The target is a DUF3703 domain-containing protein from Gammaproteobacteria.

Target sequence: MNKKQQQGYDLYYRSAKKNLKKGNYQQAMTDLGYCHILSKNSYLQHLKIHWRMLLVGFKNGNLKEVRVQMFRCFMAFATAPMLAGTQPNGNPGDSNHGFFDKLTIPEILQEYF

Starting binder sequence: DESFEDVLGEWRETLGVFKANPDKLRRIFRVIARIDPETLAGFVASLADEPEIQRIYREVKAEQ

Structure prediction before any mutation:
Amino acid sequence: MNKKQQQGYDLYYRSAKKNLKKGNYQQAMTDLGYCHILSKNSYLQHLKIHWRMLLVGFKNGNLKEVRVQMFRCFMAFATAPMLAGTQPNGNPGDSNHGFFDKLTIPEILQEYF
Amino acid sequence: DESFEDVLGEWRETLGVFKANPDKLRRIFRVIARIDPETLAGFVASLADEPEIQRIYREVKAEQ
């Protein structure tokens, strides 16, 4: 991640943890989706987000989210961290988007690119 | 590396919550074992040093 992407990532990661503590699971997942988009080229930071999404799904009782994030955490361990796409991808990485879906970067994140 | 420690911390926190809620984890494992058993098996295999979670998985698998 570049410096601007790291700033956005840290902002939304803190927001996600705060929202999770408050039980605002939908907002926590939205914040983590932003972190996922910002961390596409940073394997460890990207993996950290999938683990947090798994935790949110577990606390929320969202079985779809838990299943999808278990898969994505496993895939991160099973595949080489060589999926460095140079093109930005707006896929938030949550269970409502396909693993290979390509989306535009949300407007709220444009300032970090 | 601070990024590596962050990932380990996230991992430990998540698994700690699973272990603190064994009945909930068992119920979730039952559903996933039915609809996507290979994903559950792969995920649990990555948790080699988690005997409590491995035991819950084996109990759920034995029910199938």
């Amino acid at each position: 991640m570049n410096k601007k992407q790291q700033q956005g990532y840290d902002l939304y990661y803190r927001s996600a943890k705060k929202n999770l503590k408050k039980g605002n699971y939908q907002q926590a997942m939205t914040d983590l989706g932003y972190c996922h988009i910002l961390s596409k080229n940073s394997y460890l930071q990207h993996l950290k987000i999938h683990w947090r999404m798994l935790l949110v799904g577990f606390k929320n009782g969202n079985l779809k989210e838990v299943r999808v994030q278990m898969f994505r955490c496993f895939m991160a361990f099973a595949t080489a961290p060589m999926l460095a796409g140079t093109q930005p991808n707006g896929n938030p990485g949550d269970s409502n988007h396909g693993f290979f879906d390509k989306l535009t970067i949300p407007e709220i994140l444009q300032e970090y690119f | 590396d601070e990024s590596f420690e962050d990932v380990l911390g996230e991992w430990r926190e998540t698994l700690g919550v699973f272990k603190a809620n064994p009945d909930k984890l068992r119920r979730i494992f039952r559903v996933i074992a039915r609809i996507d058993p290979e994903t559950l098996a792969g995920f649990v295999a990555s948790l080699a040093d988690e005997p409590e979670i491995q035991r819950i998985y084996r109990e759920v698998k034995a029910e199938q």

However plausible they seem, the structures and binding effects described here are all computed predictions, not measurements.

## Round 1: position 13

The binder's first swap is E to W at position 13, in helix 1, and it scores far below the starting design. Binder E13 forms a salt bridge with target R52 and rests against target L55. With tryptophan there, the binder cannot be placed reliably on the target. A reasonable inference is that losing the negative charge beside the arginine, adding a bulky ring, or both, upsets the fit. The starting design remains the running best.

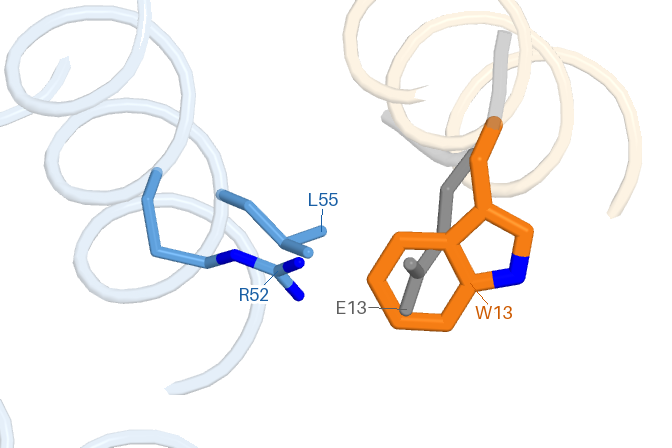
E to W at binder position 13, with the old side chain in gray, the new one in orange, and target R52 and L55 in blue. Only one of the repeated predictions is pictured each time, with dashes for its possible hydrogen bonds; only those that persist from model to model count as bonds in the text.

## Round 2: positions 1, 10 and 15

This round combines D to N at position 1, at the binder's N terminus, with E to Q at position 10 and L to I at position 15, both in helix 1. Together they are predicted to diminish binding, and none is kept.

Binder E10 makes a salt bridge with target R52 and a hydrogen bond to its backbone. Q10 still hydrogen bonds to target Y13 and R52 and lies against K48, but a neutral amide cannot form the salt bridge. Binder I15 touches target W51 as the leucine does, and N1 only grazes target Q6, where D1 has no lasting partner. The lost charge pair is the likeliest cause, although the three swaps are not separated.

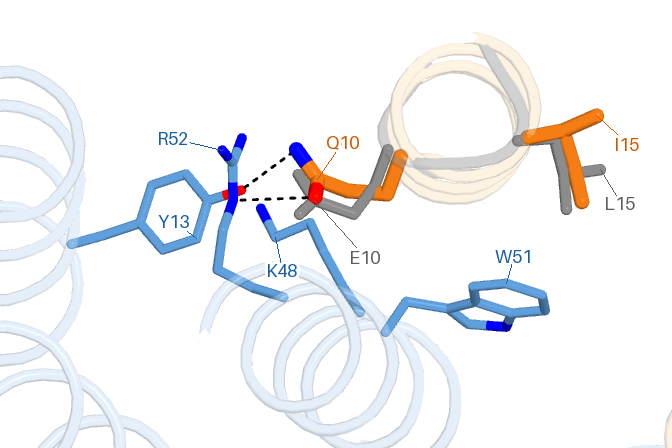
E to Q at position 10 and L to I at position 15, with target Y13, K48, W51 and R52.

## Round 3: position 18

Swapping F to P at position 18, late in helix 1, is predicted to be severely damaging. The ring of binder F18 sits against target L54 and F58, whereas the proline variant has no dependable bound arrangement. Proline offers much less nonpolar surface and lacks the backbone NH that helical hydrogen bonding needs, so it may harm both the contact and the helix. The running best is unchanged.

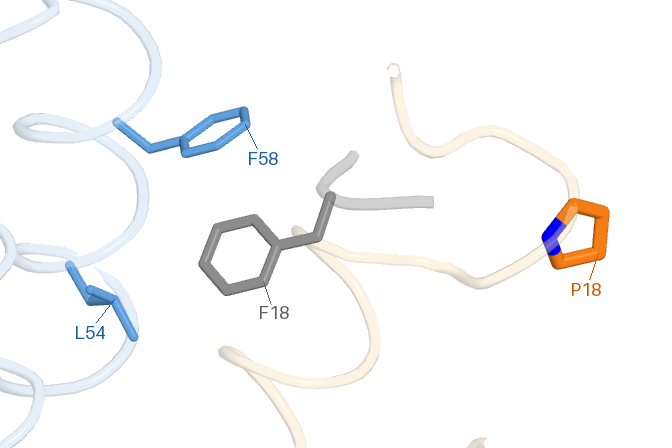
F to P at position 18, with the variant overlaid on the earlier design's pose beside target L54 and F58.

## Round 4: position 25

In helix 2, L to I at position 25 scores below the running best and is dropped. Binder L25 leans on target F58, but after the swap the binder's placement is too uncertain to assign contacts. The two side chains are equal in size and both nonpolar, which points to shape: isoleucine branches closer to the backbone and may fit this site less well.

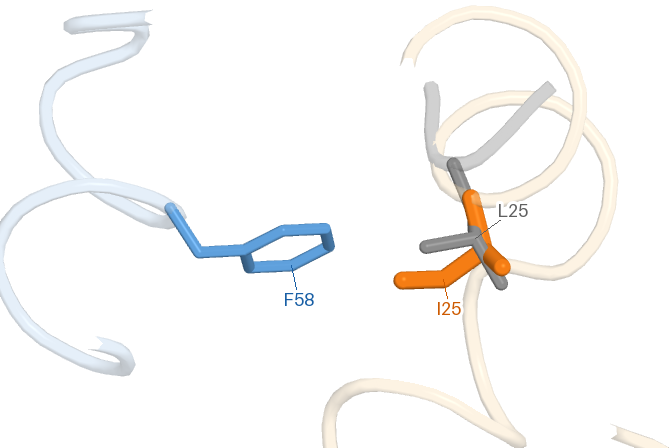
L to I at position 25, next to target F58.

## Round 5: position 36

The swap of D to Q at position 36, in the loop between helices 2 and 3, is predicted to boost binding. Binder D36 lies against target R67 and forms a salt bridge with it. Q36 stays against that arginine and makes a hydrogen bond instead, while neighboring binder I35 loses its contact with it.

The longer glutamine may meet the arginine with better geometry, though the contacts alone do not show why this beats a charge pair. A salt bridge therefore has to be judged in its own setting. The variant with Q36 becomes the running best.

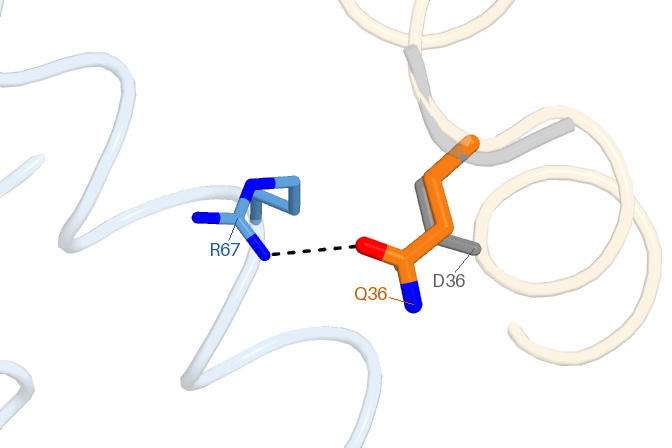
D to Q at position 36, with target R67.

## Round 6: positions 14, 31 and 40

Each helix receives a swap: T to V at position 14 in helix 1, V to D at position 31 in helix 2, and L to V at position 40 in helix 3. The combination scores above the running best, and all three are carried forward.

Binder V14 meets target W51 and L55 just as T14 does, but presents a methyl group in place of a hydroxyl, which should suit those nonpolar neighbors. Binder D31 keeps the contact that V31 has with target L63. Binder L40 only brushes target M70, and V40 has no consistent partner.

Elsewhere, binder V7 reaches target W51, and binder E10 gains packing with target Y13 and a salt bridge with target K17. Binder L15, V17 and I32 lose touch with target W51, K59 and M70, respectively. Valine at position 14 is an appealing explanation, but the gain can be credited only to the group.

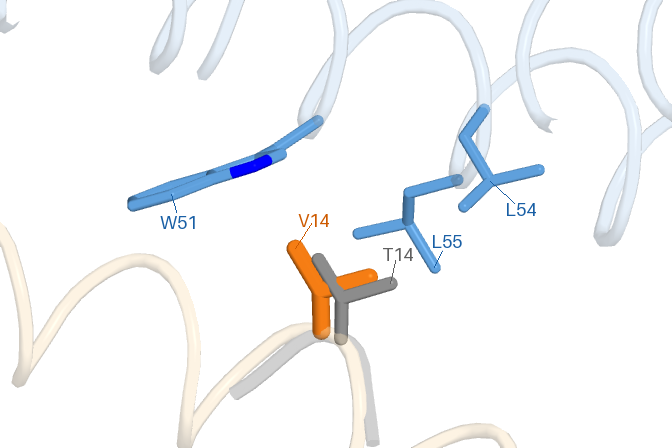
T to V at position 14, with target W51, L54 and L55.

## Round 7: position 3

Changing S to E at position 3, in the N-terminal loop, is predicted to be damaging. Binder S3 has no persistent target contact, while E3 reaches target L44 and Q45. Meanwhile, target K48 trades its salt bridge with binder E2 for one with binder D6, and binder W11 loses contact with target L54. These shifts may offset what the glutamate adds, but the cause is unclear. Serine stays.

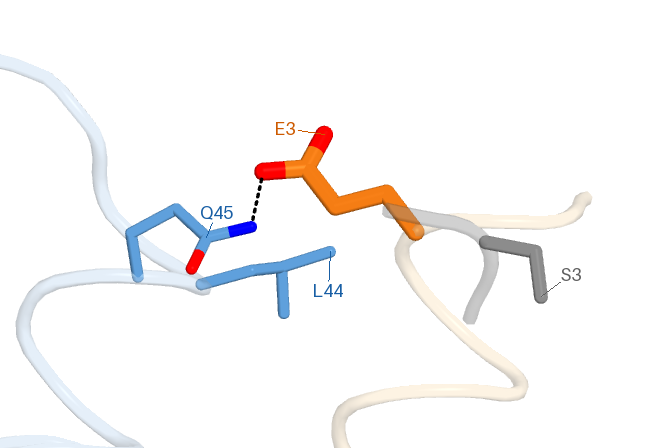
S to E at position 3, with target L44 and Q45.

## Round 8: position 10

In helix 1, E to Y at position 10 is predicted to diminish binding sharply. In the running best, binder E10 forms salt bridges with target K17 and R52, hydrogen bonds to target Y13, and nestles against Y13 and K48. Tyrosine retains only the K48 contact, and a renewed contact between binder V17 and target K59 does not compensate.

Read alongside round 2, this suggests that the basic patch on the target favors a carboxylate, which neither glutamine nor tyrosine supplies. Binder E10 is retained.

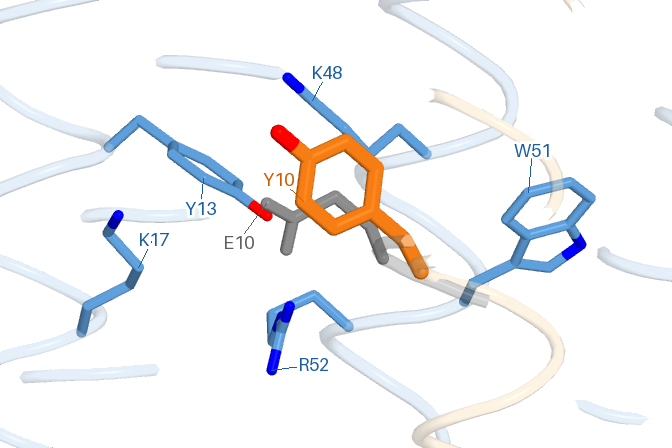
E to Y at position 10, among target Y13, K17, K48, W51 and R52.

## Round 9: positions 18, 24 and 32

Here F to R at position 18, in helix 1, accompanies K to E at position 24 and I to V at position 32, in helix 2. The variant scores far below the running best and is discarded.

Before the swaps, binder F18 covers target L54 and F58, binder K24 lies along F58 and hydrogen bonds to the backbone of target F58 and K59, and binder I32 touches target V66 and R67. Afterward, no trustworthy placement emerges. Arginine would bring charge to a nonpolar patch, glutamate cannot donate hydrogen bonds as lysine does, and valine has less reach than isoleucine. Any of these could contribute.

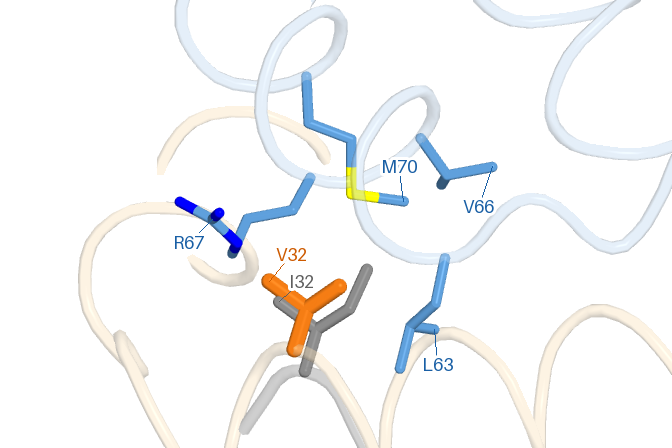
I to V at position 32, with the variant superimposed on the earlier design's pose near target L63, V66, R67 and M70.

## Round 10: position 11

The helix 1 swap of W to K at position 11 is predicted to be advantageous. Binder W11 touches target W51 and L54. K11 keeps only the W51 contact, a pairing that makes chemical sense because lysine's methylene chain can lie along an aromatic ring.

Nearby, binder V7 shifts from target W51 to L47 and K48, and binder D6 replaces E2 as the salt-bridge partner of target K48. That same exchange accompanies a loss in round 7, so it is unlikely to explain the gain alone. Perhaps the slimmer, more flexible lysine lets helix 1 settle better. K11 joins the running best.

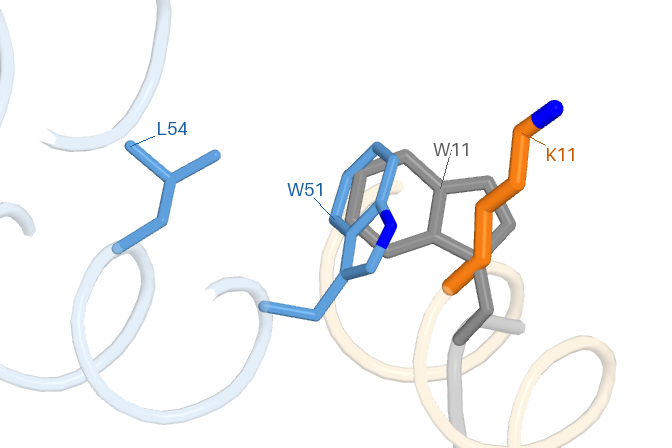
W to K at position 11, with target W51 and L54.

## Round 11: position 18

With F to M at position 18, in helix 1, the design scores about level with the running best. Binder M18 meets target L54 and F58, the same partners as the phenylalanine. Given the proline and arginine variants, the site appears to favor a sizable nonpolar side chain that suits a helix, with or without a ring. Methionine brings no clear gain, so F18 stays.

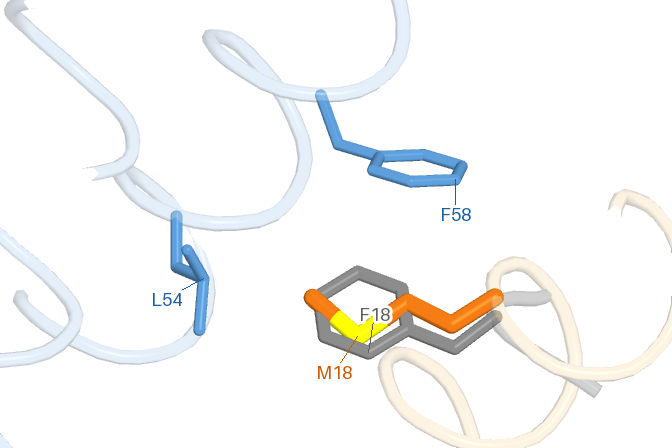
F to M at position 18, beside target L54 and F58.

## Round 12: positions 6, 25 and 43

The swaps are D to N at position 6 in helix 1, L to E at position 25 in helix 2, and F to I at position 43 in helix 3. This set is predicted to be highly damaging and is not kept.

In the running best, binder D6 pairs with the charge of target K48, binder L25 touches target F58, and binder F43 spans target W51, L54 and M70. The variant's position on the target is unresolved. It removes a charge partner, puts an acid at a nonpolar contact and shrinks a large aromatic side chain, and the cost cannot be divided among these.

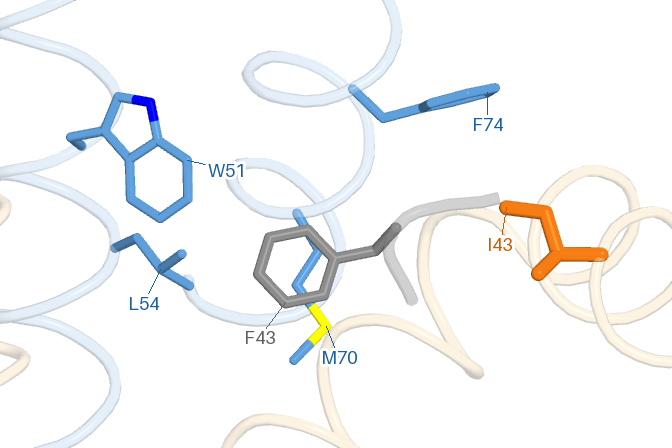
F to I at position 43, with the variant placed on the earlier design's pose alongside target W51, L54, M70 and F74.

## Round 13: position 28

In helix 2, I to Y at position 28 is predicted to be tolerated, with little change either way. Binder I28 contacts target F58 and V66. Y28 keeps both, extends to target G61 and L63, and hydrogen bonds to the backbone of target G57, F58 and G61. However, binder K24 loses its hydrogen bond to the backbone of target K59.

That loss, with the cost of stripping water from the tyrosine hydroxyl, may cancel the added contacts. The running best keeps I28.

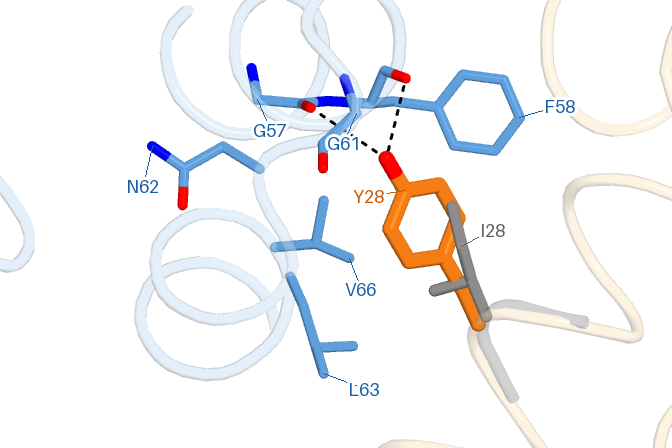
I to Y at position 28, with target G57, F58, G61, N62, L63 and V66.

## Round 14: position 3

The loop swap of S to E at position 3 returns, now in a binder carrying K11, and scores about the same as the running best. In this background, binder S3 already touches target L44. E3 preserves that contact and adds packing and a hydrogen bond with target Q45, apparently for no net benefit. The contrast with round 7 suggests that a swap's effect depends on the surrounding sequence. Serine again stays.

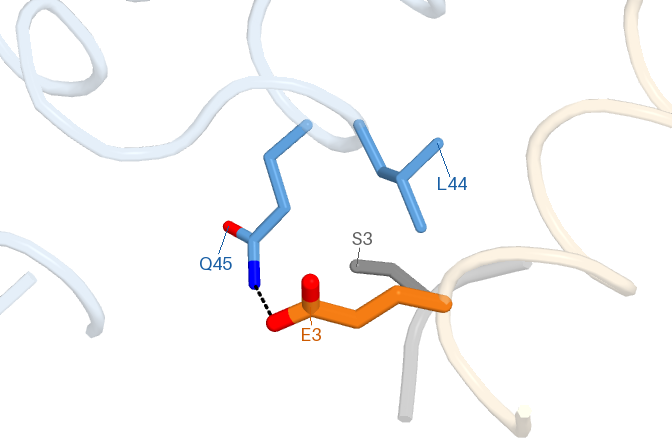
S to E at position 3, shown beside target L44 and Q45.

## Round 15: position 25

Swapping L to K at position 25, in helix 2, is predicted to diminish binding greatly. Binder K25 still touches target F58, and binder V17 and I32 even gain contacts with target K59 and M70, respectively, so the contacts do not explain the drop. Placing a charge in nonpolar surroundings may be the cost. Isoleucine, lysine and, in combination, glutamate all fare worse here, consistent with a preference for both leucine's shape and its hydrophobicity. L25 is retained.

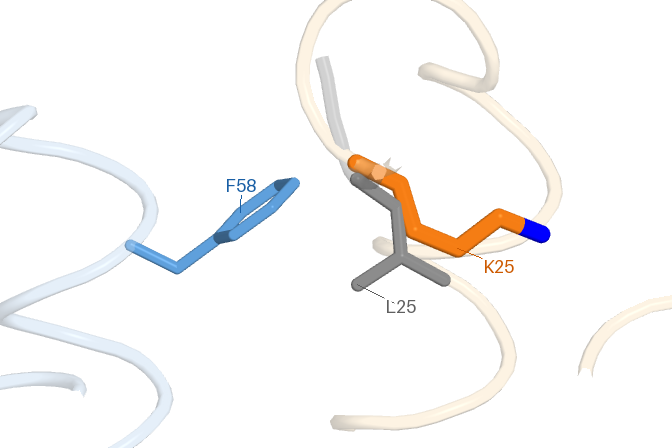
L to K at position 25, with target F58.

## Round 16: position 17

The swap of V to Y at position 17, in helix 1, is predicted to leave binding essentially unchanged. Binder V17 rests on target L55 and F58. Y17 also reaches target K59, while binder E10 loses its packing against target Y13. The site seems to have room for a ring without rewarding it, and valine stays.

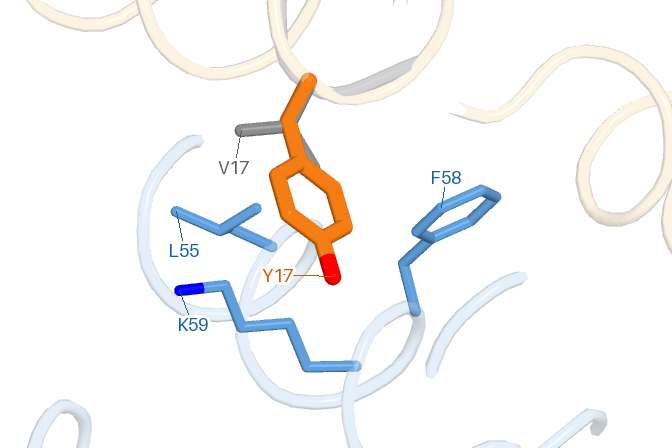
V to Y at position 17, with target L55, F58 and K59.

## The resulting design

The overall best is the design from round 10, which scores far above the start and has a confidently predicted interface. It carries W to K at position 11, T to V at position 14, V to D at position 31, D to Q at position 36 and L to V at position 40.

Final binder sequence: DESFEDVLGEKREVLGVFKANPDKLRRIFRDIARIQPETVAGFVASLADEPEIQRIYREVKAEQ

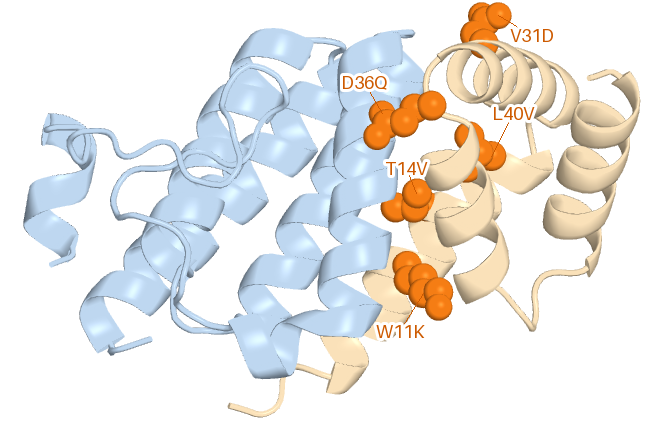
The whole final complex, with the target in pale blue, the binder in pale orange, and side chains that differ from the start as orange spheres.

## What the target wants from a binder

The predictions favor nonpolar side chains over target W51, L54, L55, F58, V66 and M70, supplied chiefly by binder V14, V17, F18, L25, I28, I32 and F43. Position 25 does best with leucine among the residues tried, and position 18 accepts phenylalanine or methionine. Positions 17 and 28 accommodate tyrosine without benefit, while at position 11 lysine is preferred to the bulkier tryptophan.

Around this patch, the predictions favor glutamate at binder positions 10 and 13, facing target R52, and glutamine over aspartate at position 36, facing target R67. Binder D6 pairs with target K48, and binder K24 bonds to the backbone of target F58 and K59, although neither is tested alone.

The changes to avoid, on these predictions, are replacing the glutamate at binder position 10 or 13, putting proline at position 18, and introducing charge or isoleucine at position 25. Charge at position 18 is also suspect. Keeping the chemistry matched at these sites appears to matter more than adding contacts with larger side chains.